User: The target is a putative addiction module antidote protein from Bdellovibrionales, and the binder is a nanobody.

Target sequence: MKKQTSFELDLMTKLRDPEFASAYIMSAIVDNDLAFLPIALGDVAKAHGISKLADETGINRRTLYKVFDKDGNPSFELVTQIADSLGLELQVKQKKAKRKRAS

Starting binder: QVQLVESGGGLVQAGGSLRLSCAASGRTSRNIIMGWFRQAPGKEREFVAAIHTRVGMTYYADSVKGRFTISRDNAKNTVYLQMNSLKPEDTAVYYCAANAGGFSPVPDADEYDYWGQGTQVTVSS

Here is the predicted structure of the unmutated complex.
């Protein structure tokens, strides 16, 4: 009989759902938290399969593990290659101006 | 780089409720996993609950499951622990912890980079 062994297994299962994965990555952009974007991509990549991603991108597995470490700092070029392989499109949108409620 | 401040502790009768808060400040963008631990006198620190701050996924120690609820207010960078049906065995200093990785074993205290100073919860019979 099987016990729930860890939080991380549940996260991996959720991130294999493409809609959940997209929302997960998108939260970094919507929340204007671009430091989270590489971390989120790494989490989705781990759920997708690092070996599979390495084959698809031609990026060395060791490099992928290094850049997806919580202390990793992947280049923007690497981030775009990984996003493209995962079927994701990066977009830039203008921030909404802060609005004053009193007028 | 990150400061965590707990609040909401106090003295409560068994069967009562308390809500703990953990306010995060500083460079909070990498606080992916936040959690609560507790330490009773003469015992080792033990895991209570954790939340993934981006997706709201939660995990609880068996001893508190069904009684405690962890939640987050993203606008305030604050994590809450709602503690219901409190027992004398819940008496402890409760610590907020932050910045475990998304795939870290969340019950492992060594995975968390930042810690609060703790807030005392005392449950009397």
């Amino acid at each position: 009989m099987k016990k729930q062994t860890s939080f991380e297994l549940d996260l991996m299962t959720k991130l294999r759902d493409p809609e959940f994965a997209s929302a997960y990555i998108m939260s970094a952009i919507v929340d204007n938290d671009l430091a989270f974007l590489p971390i989120a991509l790494g989490d989705v990549a781990k759920a997708h399969g690092i070996s599979k991603l390495a084959d698809e991108t031609g990026i060395n597995r060791r490099t992928l593990y290094k850049v997806f470490d919580k202390d990793g700092n992947p280049s923007f070029e690497l981030v775009t290659q990984i996003a493209d392989s995962l079927g994701l499109e990066l977009q830039v949108k203008q921030k909404k101006a802060k609005r004053k409620r009193a007028s | 780089q990150v400061q965590l401040v707990e609040s909401g502790g106090g003295l409560v009768q068994a069967g009562g409720s308390l809500r703990l808060s953990c306010a995060a400040s500083g460079r909070t963008s990498r606080n992916i996993i936040m959690g609560w631990f507790r330490q009773a006198p003469g015992k080792e620190r033990e895991f209570v609950a954790a939340i993934h701050t981006r997706v709201g996924m939660t995990y609880y120690a068996d001893s508190v499951k069904g009684r405690f609820t962890i939640s987050r207010d993203n606008a305030k960078n604050t994590v809450y622990l709602q503690m219901n049906s409190l027992k004398p065995e819940d008496t402890a200093v409760y610590y907020c912890a932050a910045n475990a990785g998304g795939f870290s074993p969340v019950p492992d205290a060594d995975e968390y980079d930042y810690w609060g100073q703790g807030t005392q919860v005392t449950v009397s019979s």

What is the site like?

Reply: It is largely helical, with the target's Phe7, Leu11, Tyr24 and Phe36 forming a hydrophobic surface bordered by charged residues. Structures and outcomes are computed, not measured, with each effect drawn from comparing predicted interfaces. Numbering is sequential along each chain, not an antibody scheme. Each mutation is made in the parent, the best binder so far.

User: Met57 in CDR2 lies against the target's Phe7, Asp10, Leu11 and Lys14. Is binding weaker or stronger with p.Met57Arg?

Reply: Weaker, the prediction says. No reliable pose emerges, but a charged side chain probably suits Phe7 and Leu11 less well than methionine does.

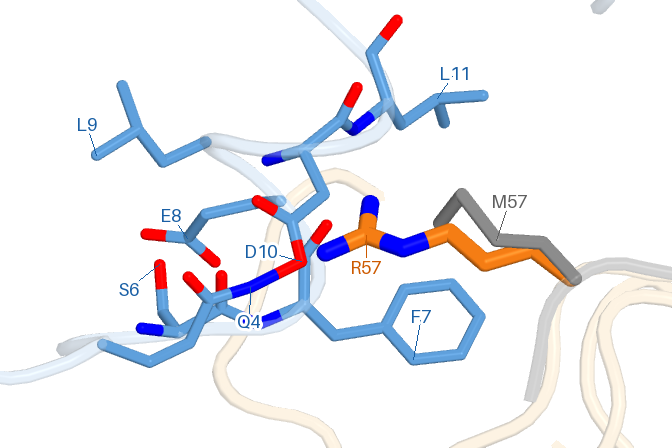
p.Met57Arg overlaid on the parent's pose, with the old side chain gray, the new one orange and target residues, including Phe7, Asp10 and Leu11, blue. These views use one predicted model apiece and draw its polar contacts as dashes; the discussion ignores those that don't recur across predictions.

User: Phe103 in CDR3 touches the target's Glu8, Leu11, Met12, Leu15, Asp43 and Lys46. Is the p.Phe103Trp variant worse at binding than the parent?

Reply: Yes, it is predicted to be worse. Its placement is uncertain, though the double ring may be too bulky here.

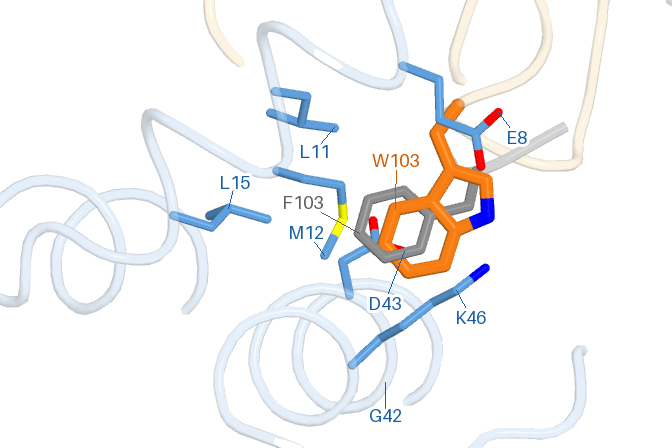
p.Phe103Trp with the target's Leu11, Met12, Leu15 and Asp43.

User: How does p.Phe103Arg, replacing the same ring, affect the bound state?

Reply: The modelled bound state is destabilised, with no dependable contacts to read. The target's Glu8 and Asp43 offer opposite charges, but burying arginine beside Leu11 and Met12 may cost more than they repay.

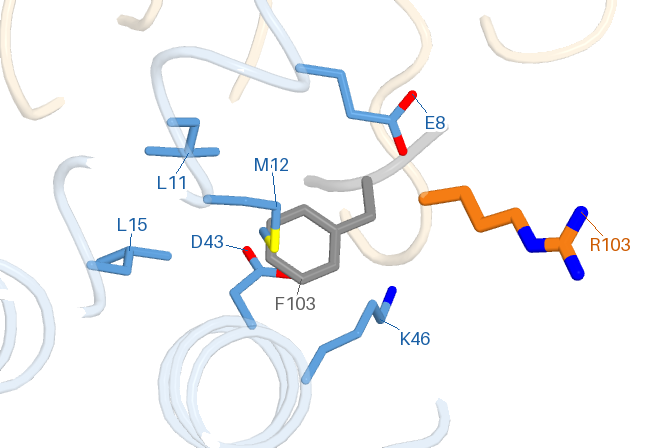
p.Phe103Arg with the target's Glu8, Leu11, Asp43 and Lys46.

User: Does p.Phe103Tyr, which adds a hydroxyl to that ring, make the binder stickier?

Reply: No, it is predicted to be less sticky, and its pose is unresolved. The hydroxyl may lack room or a hydrogen-bond partner.

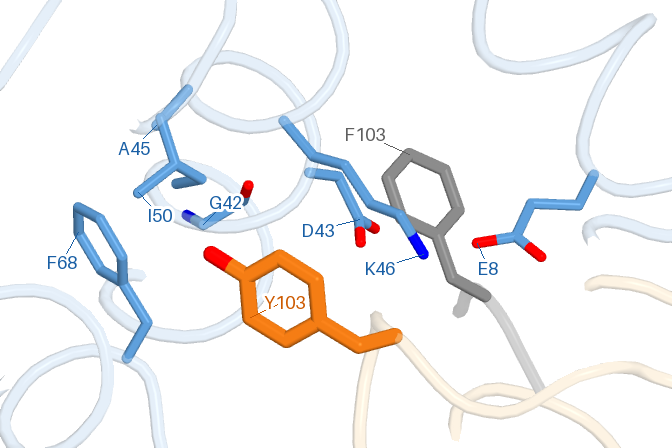
p.Phe103Tyr with the target's Glu8, Asp43, Lys46 and Phe68.

User: Characterise the effect on binding of p.Phe103Leu, at the same spot.

Reply: Favourable: predicted binding improves, and this variant becomes the parent. Leucine rests against the target's Leu11, Asp43 and Lys46, and its backbone hydrogen-bonds to Asp43. The target's Asp33 gains contact with binder Ser29 and loses its salt bridge to binder Arg54. A smaller side chain that is still nonpolar seems to fit more comfortably.

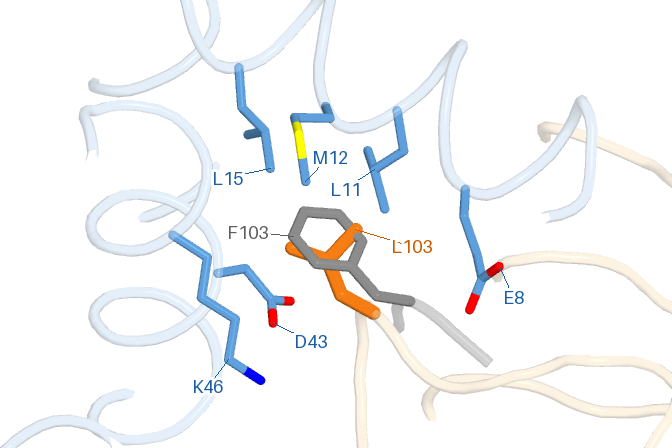
p.Phe103Leu with the target's Leu11, Asp43 and Lys46.

User: Tyr112 in CDR3 has no consistent contact with the target. Is p.Tyr112Thr enhancing, neutral or detrimental for affinity?

Reply: Strongly detrimental in the prediction, with no trustworthy pose. Target contacts do not explain this; the ring may support the shape of CDR3.

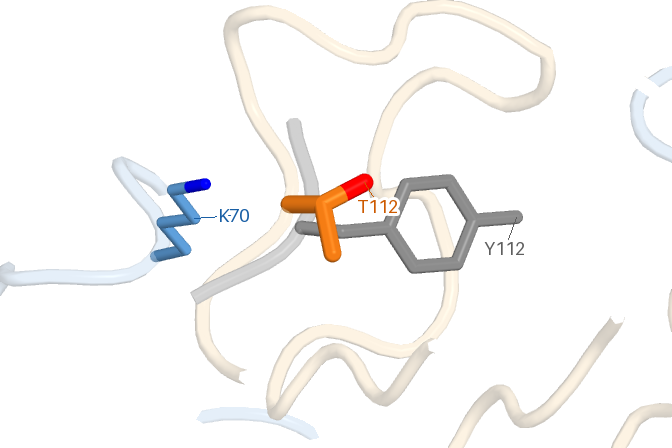
p.Tyr112Thr overlaid on the parent's pose, with the target's Lys70.

User: Ile32 in CDR1 leans on the target's Phe36. Weaker or stronger with p.Ile32Val?

Reply: Weaker, as modelled. Valine touches both Phe36 and the target's Ile39, while binder His52 meets target Leu11 and binder Arg54 regains its salt bridge to target Asp33. Binder Leu103 loses its backbone hydrogen bond to target Asp43, but these mixed changes give no clear cause.

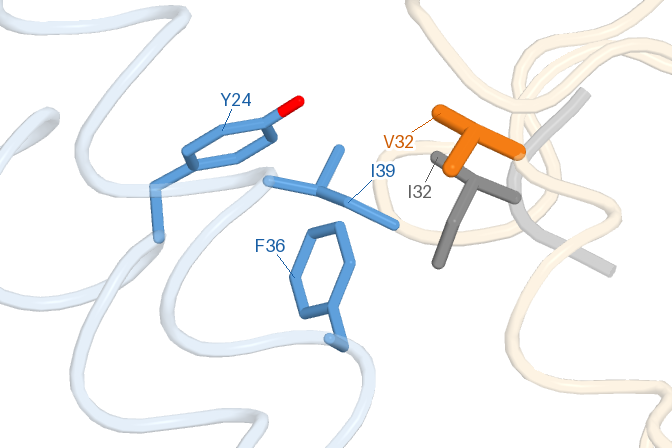
p.Ile32Val with the target's Tyr24, Phe36 and Ile39.

User: Gly102 in CDR3 only grazes the target's Ile39 and Asp43. Does p.Gly102Lys bind worse than the parent?

Reply: Yes, it is predicted to be far worse, and it cannot be placed reliably. The loop may need glycine's small size or backbone freedom.

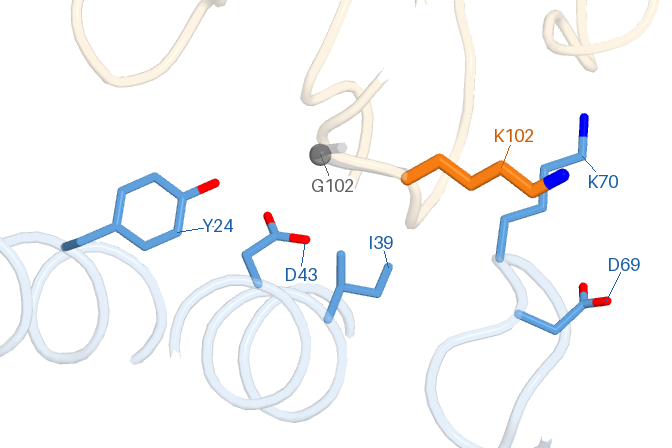
p.Gly102Lys overlaid on the parent's pose, with the target's Tyr24, Ile39 and Asp43.

User: What does p.Gly102Ala, at that same glycine, do to the bound state?

Reply: The computed bound state is destabilised. Alanine brushes the target's Phe7, Glu8, Leu11, Tyr24 and Asp43. Binder Arg54 pairs with target Asp33, but binder Ser29 loses Asp33 and binder Val55 leaves target Phe20. Even a methyl group appears enough to shift the interface.

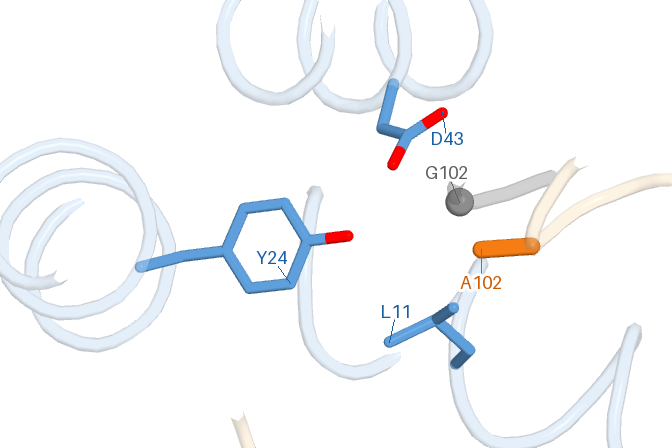
p.Gly102Ala with the target's Leu11, Tyr24 and Asp43.

User: Pro107 in CDR3 sits against the target's Thr5. Does p.Pro107Asp make the binder stickier?

Reply: Yes, stickier by prediction, so it joins Leu103 in the parent. Aspartate only skims Thr5, and binder Leu103 loses its backbone bond to target Asp43, but binder Glu111 gains a salt bridge to target Lys2. A more flexible, more acidic loop may suit the target's lysine-bearing N-terminus.

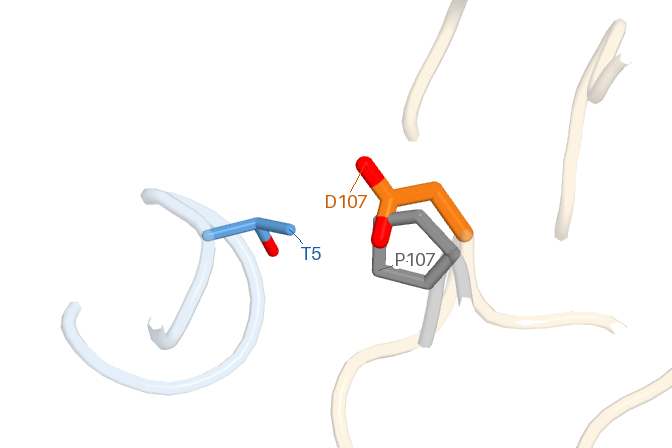
p.Pro107Asp with the target's Thr5.

User: Arg27 in CDR1 forms a salt bridge with the target's Asp33. Characterise the effect of p.Arg27Tyr.

Reply: Unfavourable: predicted binding suffers. Tyrosine finds no lasting contact, and binder Asp113 loses its salt bridge to target Lys70. Binder Arg54 picks up Asp33, apparently without making up for the lost charge pairs.

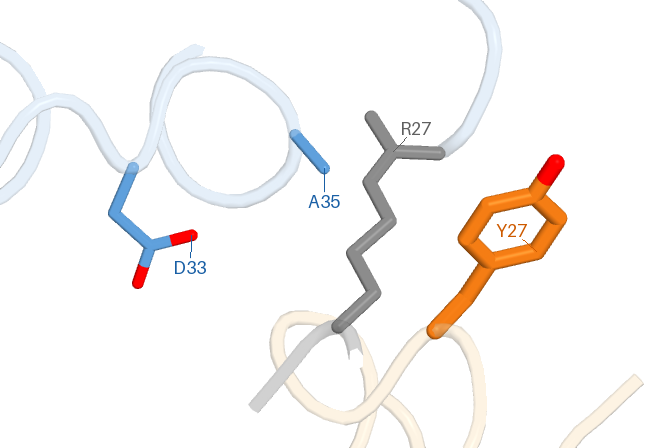
p.Arg27Tyr with the target's Asp33 and Ala35.

User: Ser104 in CDR3 just reaches the target's Glu8. How would you classify p.Ser104Lys: enhancing, neutral or detrimental?

Reply: Enhancing for predicted affinity, and it is carried forward. Lysine also hardly meets Glu8, so direct contact does not explain the gain. The backbones of binder Thr28 and Ser29 now hydrogen-bond to target Asp33, and Ser29 shifts its packing to target Ala35, while binder Asp108 and Glu111 lose salt bridges to target Lys2. The benefit may come from reseating CDR1.

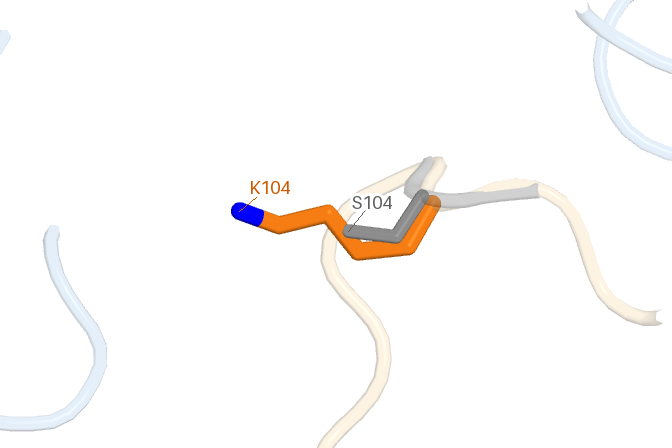
p.Ser104Lys, with no target residue near enough to draw.

User: Tyr59 in CDR2 rests on the target's Thr5 and Phe7. Weaker or stronger with p.Tyr59Phe?

Reply: Neither: predicted binding is about the same, so the parent stays. Phenylalanine keeps both contacts, suggesting that the hydroxyl is dispensable. Elsewhere, bonds to target Asp31 appear as some to Asp33 and Lys70 disappear.

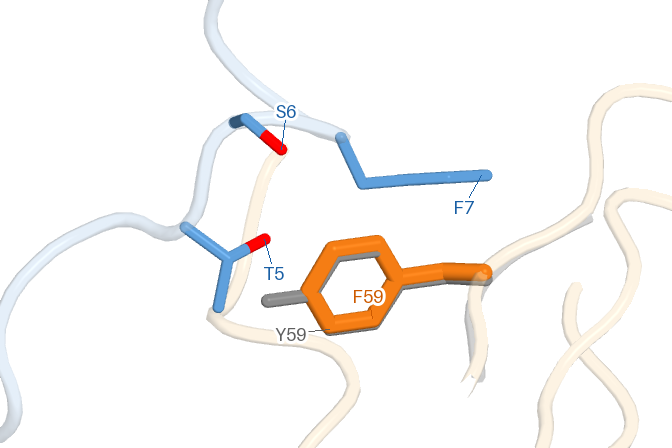
p.Tyr59Phe with the target's Thr5, Ser6 and Phe7.

User: Arg54 in CDR2 lies on the target's Phe36 and hydrogen-bonds to the backbone of its Ser27. Is p.Arg54Ile worse than the parent?

Reply: No, it is predicted to be roughly equivalent, and the parent is kept. Isoleucine contacts the target's Tyr24 and Phe36, so added hydrophobic packing may offset the lost hydrogen bond.

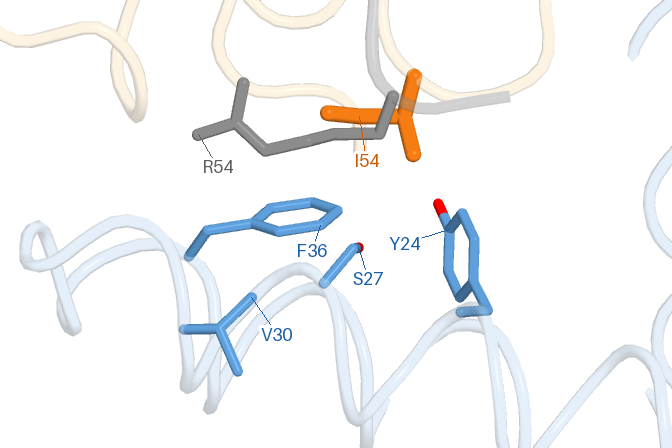
p.Arg54Ile with the target's Tyr24, Ser27 and Phe36.

User: In this parent, the backbone of Gly102 hydrogen-bonds to the target's Lys46. How does p.Gly102Ser affect the bound state?

Reply: It is destabilised in the prediction. Serine hydrogen-bonds to target Asp43 instead, while binder Thr28 and Ser29 lose their backbone bonds to target Asp33. As with lysine and alanine, adding a side chain seems to disturb how the binder sits.

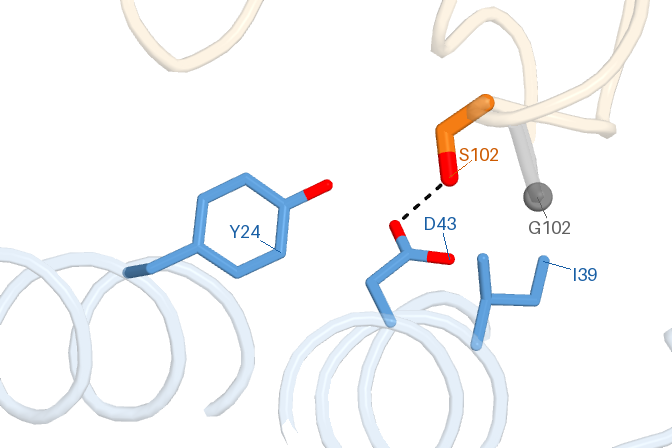
p.Gly102Ser with the target's Tyr24, Ile39 and Asp43.

User: Leu103 now nestles among the target's Glu8, Leu11, Met12, Asp43 and Lys46. Does p.Leu103Asn make the binder stickier?

Reply: No, less sticky as modelled. Asparagine keeps only Glu8 and Met12, and binder Gly102 loses its bond to Lys46. Since asparagine is close to leucine in size, nonpolar character probably matters as well as fit.

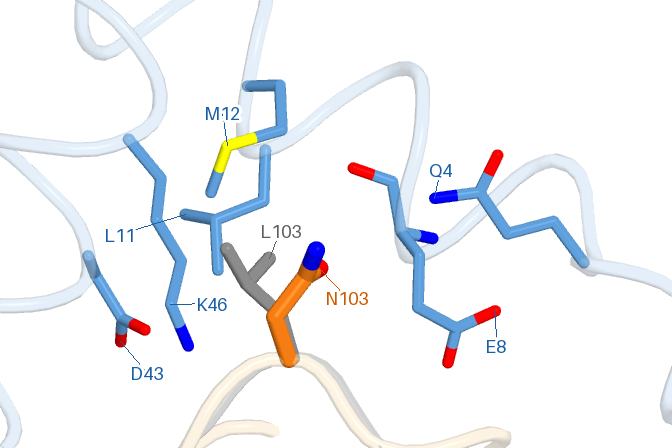
p.Leu103Asn with the target's Glu8, Leu11, Met12 and Lys46.

User: Characterise p.Arg54Tyr, which replaces the arginine beside the target's Ser27 and Phe36.

Reply: Unfavourable: binding is expected to suffer. Tyrosine touches both and hydrogen-bonds to target Asp33, which loses its salt bridge to binder Arg27 and its bonds to the backbones of binder Thr28 and Ser29. The new bond may come at CDR1's expense.

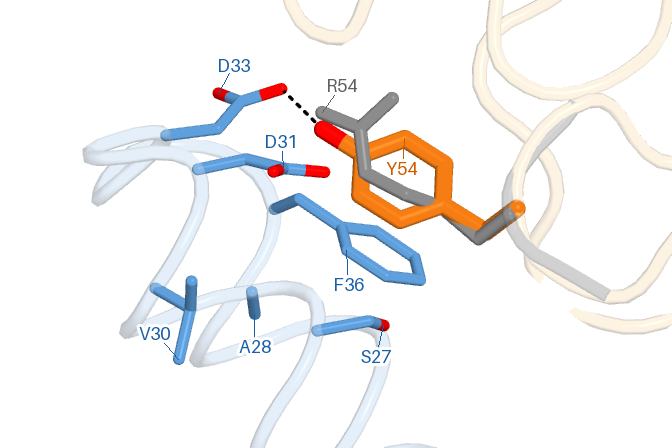
p.Arg54Tyr with the target's Ser27, Asp33 and Phe36.

User: The binder's Ile33, in CDR1, presses on the target's Phe7. Is p.Ile33Ser enhancing, neutral or detrimental?

Reply: Detrimental to computed affinity, by a large margin. Serine scarcely reaches Phe7, and CDR1 loses its backbone bonds to target Asp33. New contacts from binder Arg30 to target Ala35 and binder Leu103 to target Asp43 apparently cannot replace the hydrophobic cover on Phe7.

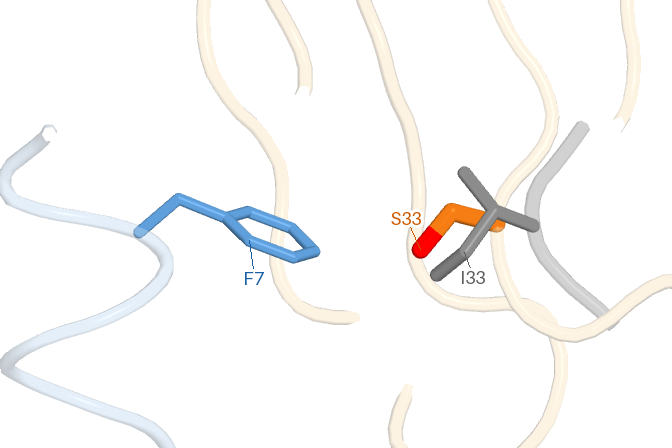
p.Ile33Ser with the target's Phe7.

User: Which design is best overall?

Reply: The p.Phe103Leu/p.Ser104Lys/p.Pro107Asp variant. It is predicted to bind far better than the starting design, with moderate confidence in its interface.

Final binder: QVQLVESGGGLVQAGGSLRLSCAASGRTSRNIIMGWFRQAPGKEREFVAAIHTRVGMTYYADSVKGRFTISRDNAKNTVYLQMNSLKPEDTAVYYCAANAGGLKPVDDADEYDYWGQGTQVTVSS

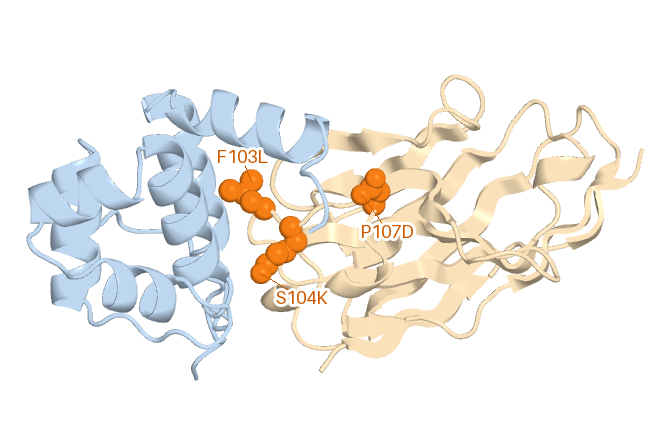
The final complex, with the target pale blue, the binder pale orange and the side chains of binder Leu103, Lys104 and Asp107 as orange spheres.

User: What does this target want from a binder?

Reply: The predictions favour a snug hydrophobic centre. Binder Ile33, His52, Met57, Tyr59 and Val106 surround target Phe7, binder Ile32 and Arg54 cover target Phe36, and a medium-sized nonpolar leucine at 103 fits beside target Leu11 and Met12. At the edge, they favour binder Arg27 and the CDR1 backbone holding target Asp33. In CDR3 they favour glycine at 102, lysine at 104, aspartate at 107 and tyrosine at 112, the last three probably acting indirectly. Binder position 59 tolerates phenylalanine, and 54 tolerates isoleucine.

They disfavour aromatic or polar side chains at binder position 103, arginine at 57, tyrosine at 27 or 54, and trimming Ile32. Every side chain tried at 102 lowers predicted binding, and the largest predicted losses come from lysine there, serine at 33 and threonine at 112.